Designing a nanobody against bacterial glutaredoxin

Target, bacterial glutaredoxin: MDVNERIKAVLAEHPIVLFMKGTPEFPMCGFSSRAAQALNESHAQFHAVNVLADPEIRAALPHYANWPTFPQLFIQGELIGGCDIVEDLKASGELARMAADVAGASHA

Starting nanobody, numbered sequentially: QVQLVETGGGLVQPGGSLRLSCTASGFTKYPISMHWVRQAPGKGLEWLSGINLVNGAIFYADSVKGRFTISRDNAKNTLYLQMNSLQPDDTAVYFCAKGYGFRRPSGFDYWGQGTQVTVSS

Nothing was measured in a lab: the structures were predicted, and each effect was judged from the model's rating of the interface.

1. The first mutant carried Y30→K, V54→F and G107→K, and its predicted binding was weaker than that of the starting design, the initial reference. Binder Y30 had rested on target I85 and D88, and binder V54 on target W67, L79 and I85. The mutant could not be placed reliably, but new charge and bulk may have suited this largely nonpolar patch poorly.

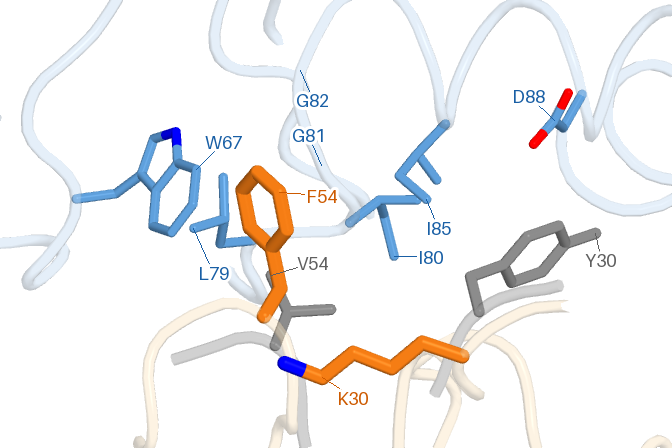
V54→F and Y30→K near target W67, L79, I85 and D88, with old side chains gray, new ones orange and target residues blue. Only one of the repeated predictions is pictured each time, with dashes for its possible hydrogen bonds; a bond that most other predictions lack is treated as absent in the text.

2. With S33→A, M34→E, A57→R and R104→S, the nanobody was expected to be a weaker binder. Of the replaced residues, only R104 had made a steady contact, a hydrogen bond to target Q76. No dependable pose emerged, leaving the cause open.

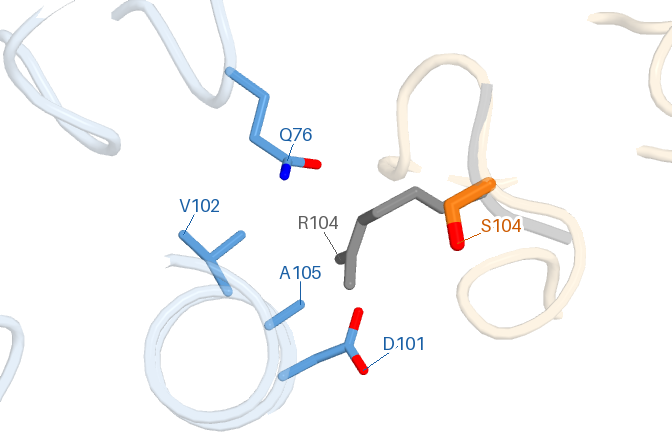
R104→S, laid onto the reference pose, near target Q76, D101 and V102.

3. Combining S33→R, A57→R and S106→G left predicted binding about the same, so the reference stayed. Binder R33 now lay against target E78 and hydrogen-bonded to the target backbone at L79, as binder R57 did at Y64. Binder K98 gained a salt bridge to target E94, while binder V54 lost its packing on L79. The added polar contacts brought no net benefit, perhaps because such groups must shed water to pair up.

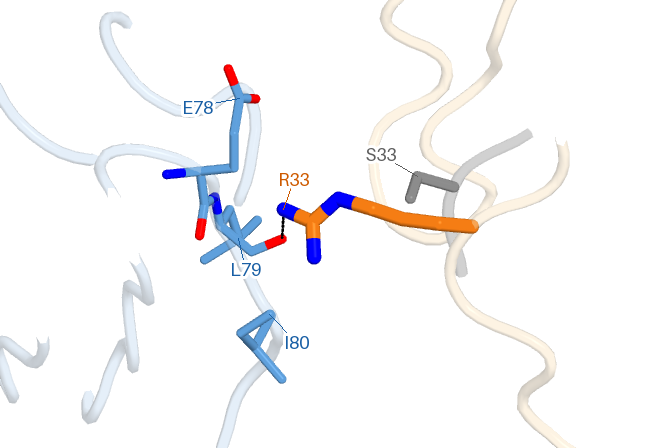
S33→R beside target E78, L79 and I80.

4. The changes S33→G, M34→E, A57→R and S106→E were predicted to destabilize the complex. None of the original residues had touched the target steadily, and the mutant's placement was uncertain, so contacts did not explain the result.

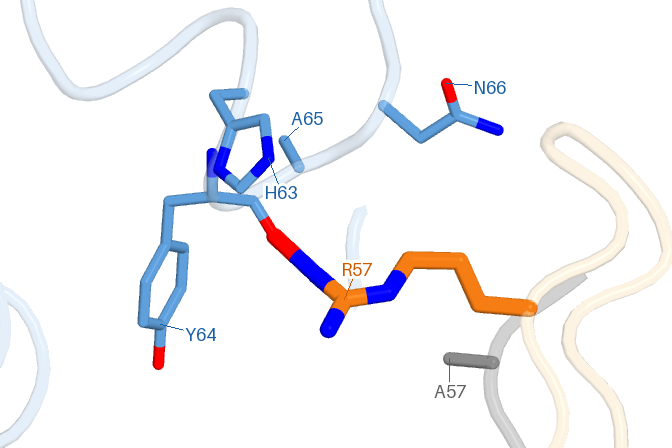
A57→R beside target H63, Y64, A65 and N66.

5. For N52→F, G101→T and F102→K, predicted binding was weaker. Binder N52 had hydrogen-bonded to the backbone of target L79, and binder F102 had leaned on target E78. A phenylalanine side chain cannot make that bond, and lysine lacks a flat ring for packing. Either could have mattered, though there was no trustworthy pose to check.

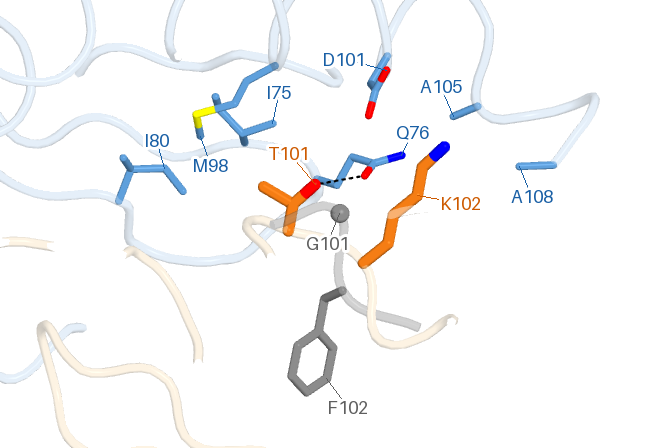
F102→K and G101→T near target I75, Q76, I80 and M98.

6. A mutant with I32→L, A57→R, G107→N and D109→G was expected to be a stronger binder and became the reference. Its new contacts were light: binder L32 grazed target I85, R57 grazed target Y64, and N107 grazed target R97 and D101. Removing binder D109 sacrificed a salt bridge to target R97 but also took a negative charge away from target E94. Relief of that repulsion may have helped, although no change was tested alone.

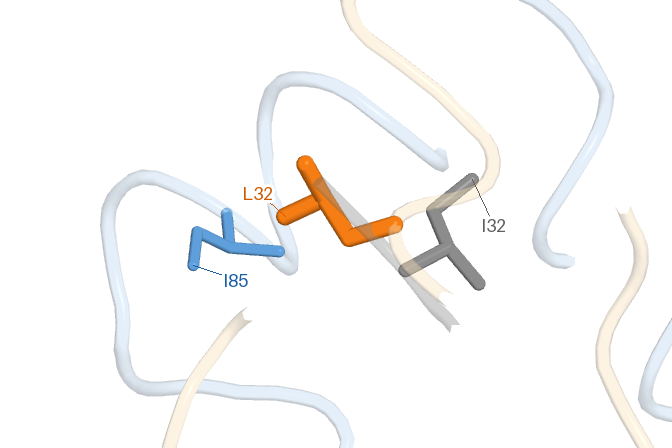
I32→L beside target I85.

7. Together, Y30→E, V54→L, Y100→R and R104→K made predicted binding much weaker. In the reference, binder Y30 packed against target I85, D88 and L89 and hydrogen-bonded to D88, while binder Y100 covered target I80 and M98. The mutant had no reliable pose. Plausibly, charged side chains were poor substitutes for rings on these surfaces, especially a glutamate near the acidic D88.

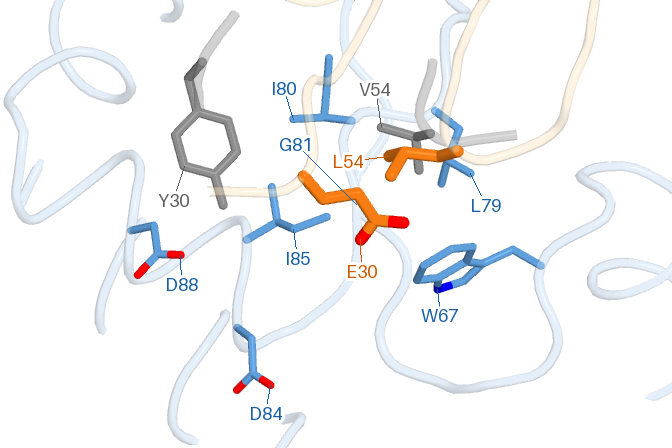
V54→L and Y30→E near target W67, L79, I85 and D88.

8. The set Y30→F, N52→D, N55→Q and Y100→K was predicted to destabilize the complex greatly. Even the conservative changes altered hydrogen-bonding groups: phenylalanine lacks the hydroxyl of binder Y30, aspartate lacks the donor of N52, and glutamine is longer than N55, which had bonded to the backbone of target A65. Lysine also removed the ring from target I80 and M98. With the pose unresolved, all remained possible causes.

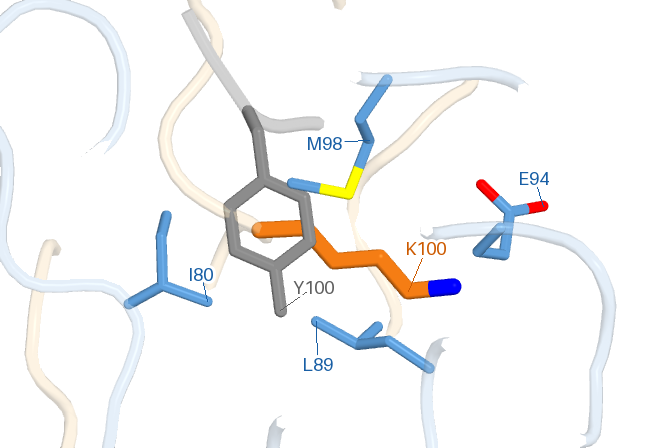
Y100→K near target I80, L89, E94 and M98.

9. Introducing L32→P, M34→E, N107→G and G109→D gave weaker predicted binding. This replaced the binder side chains that had brushed target I85, R97 and D101 and restored the aspartate once close to target E94. Renewed repulsion or a loop constrained by proline might have contributed, but the model settled on no clear arrangement.

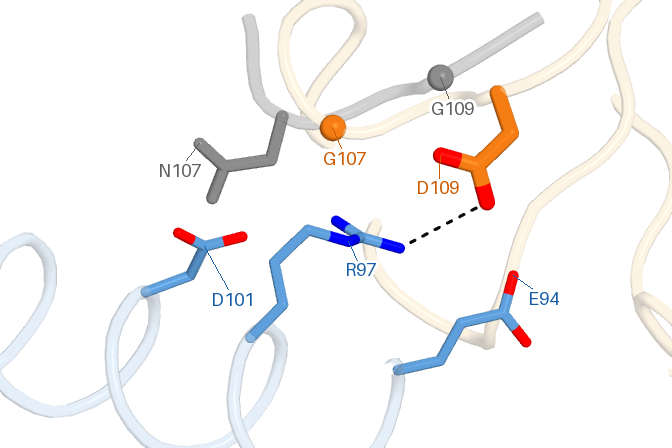
N107→G and G109→D near target E94, R97 and D101.

10. The mutant bearing V54→Y, N55→L and F102→Y was expected to be a much weaker binder. Its contacts could not be assigned. Tyrosine may have been too large where binder V54 met target W67, L79 and I85, and leucine's side chain could not reproduce the hydrogen bond from binder N55 to the backbone of target A65.

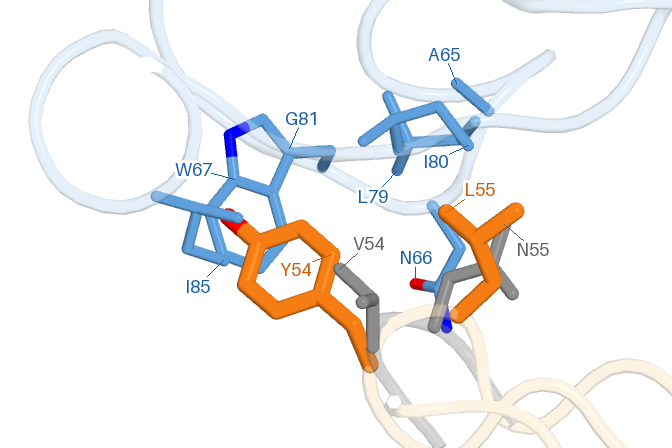
N55→L and V54→Y, laid onto the reference pose, near target A65, N66, W67 and L79.

11. After N52→D, V54→I, F59→L and F102→G, predicted binding was far weaker. Aspartate put a charge where binder N52 had bonded to the backbone of target L79, and glycine removed the ring that had lain on target E78. Both were plausible causes, but without a credible pose neither could be separated from the other changes.

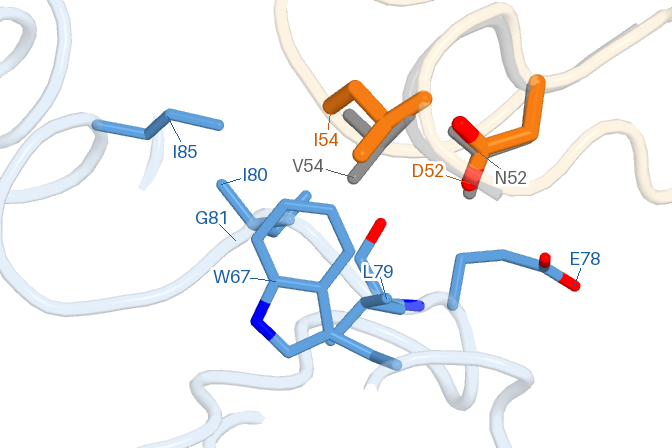
V54→I and N52→D, laid onto the reference pose, near target W67, E78, L79 and I85.

12. The combination M34→E, R57→Y and R104→I was predicted to stabilize the complex greatly, and this mutant became the reference. Where binder R57 had only skimmed target Y64, Y57 packed along target Y64, A65 and N66 and hydrogen-bonded to the backbone of H63 and Y64. A ring bearing a hydroxyl appeared well matched to this stretch. Binder I104 gave up the bond to target Q76, while binder F102 gained packing on target I75, Q76 and I80, which may also have helped. Binder E34 made no steady contact, but this change, seen earlier in weaker mutants, was evidently tolerated here.

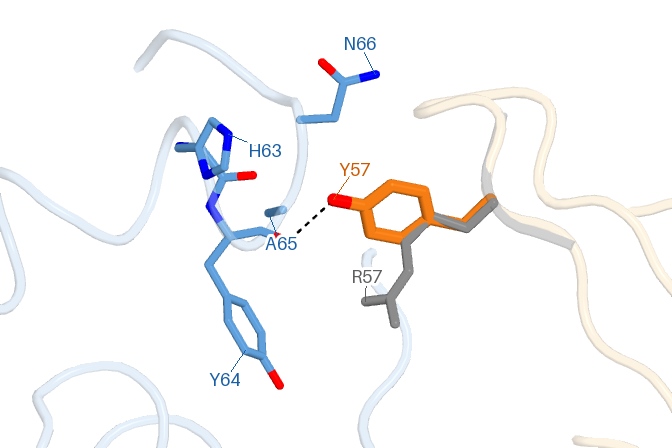
R57→Y beside target H63, Y64, A65 and N66.

13. With Y100→Q, F102→T and I104→E, predicted binding became much weaker. Binder Y100 had rested on target M98, with a backbone hydrogen bond to target R97, and binder F102 had nestled among target I75, Q76, I80 and V102. Smaller polar side chains probably could not replace that aromatic packing, though the mutant's pose was uncertain.

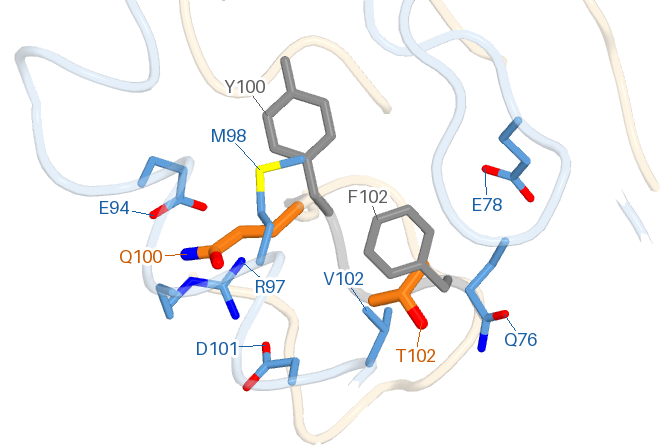
Y100→Q and F102→T, laid onto the reference pose, near target Q76, R97, M98 and V102.

14. Changing K29→F, N55→D and N107→G was expected to yield a far weaker binder. Binder K29 and N107 had touched the target only lightly, whereas N55 had hydrogen-bonded to target A65 and N66 and packed on N66 and L79. No firm pose was found, but exchanging a donor amide for a carboxylate beside the target backbone was a reasonable suspect.

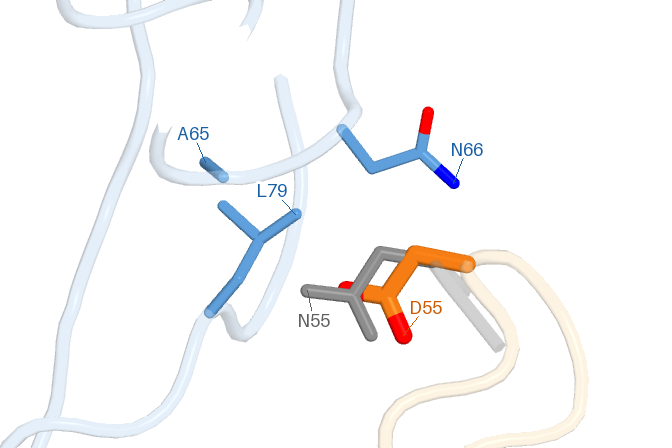
N55→D, laid onto the reference pose, near target A65, N66 and L79.

15. The changes L32→N, F59→L, F102→N and R103→Y were predicted to destabilize the complex severely. Asparagine replaced the ring of binder F102 in its mostly nonpolar site, and tyrosine could not keep the salt bridge from binder R103 to target E78. Either loss may have counted, but the mutant could not be positioned with confidence.

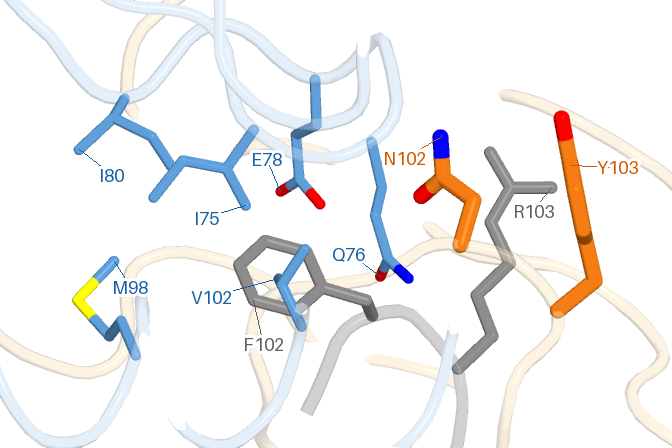
F102→N and R103→Y near target I75, Q76, E78, I80 and V102.

16. For Y57→R, S106→E and N107→Y, predicted binding was much weaker. The pose shifted, and binder R57 kept none of the tyrosine's steady contacts with target H63 through N66. Binder Y107 packed on target D101 and binder L32 on target I85, but binder Y30 lost target L89 and binder F102 lost target I80. The result supported the value of Y57 without isolating it.

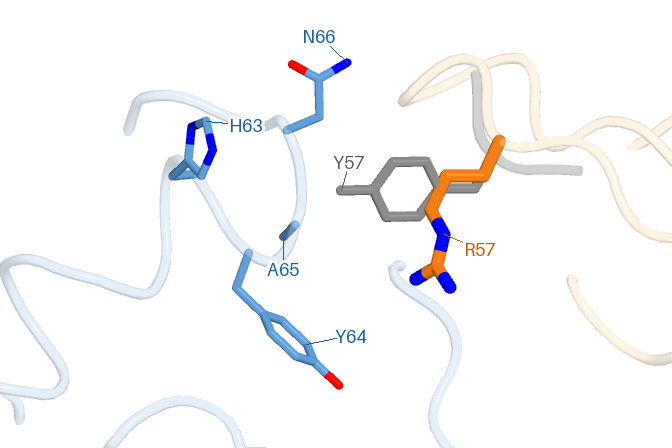
Y57→R beside target H63, Y64, A65 and N66.

The best design was mutant 12, which differed from the start by I32→L, M34→E, A57→Y, R104→I, G107→N and D109→G. Its predicted binding was far stronger than the start's, with moderate confidence in the modelled interface.

Final nanobody: QVQLVETGGGLVQPGGSLRLSCTASGFTKYPLSEHWVRQAPGKGLEWLSGINLVNGYIFYADSVKGRFTISRDNAKNTLYLQMNSLQPDDTAVYFCAKGYGFRIPSNFGYWGQGTQVTVSS

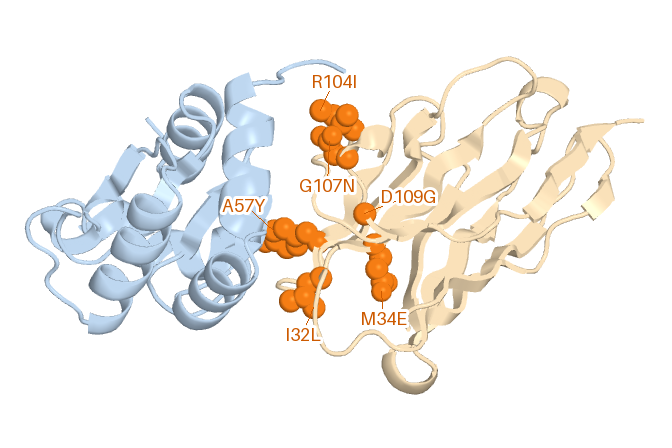
The whole final complex, with the target pale blue, the binder pale orange and side chains that differ from the start as orange spheres.

The predictions favored aromatic side chains across the binder's interface: Y30 on target I85, D88 and L89; Y57 along target H63 through N66; Y100 on target M98; and F102 among target I75, Q76, I80 and V102. They also favored a compact, nonpolar V54 against target W67, L79 and I85, flanked by the neutral amides N52 and N55, which bonded to the target backbone. Binder R103 supplied a positive partner for target E78.

Because changes always came in groups, the cautions were inferences too. The predictions argued against charged or small polar replacements for the binder's rings, extra bulk at position 54, replacing either asparagine at 52 or 55, and possibly an acid at 109 near target E94.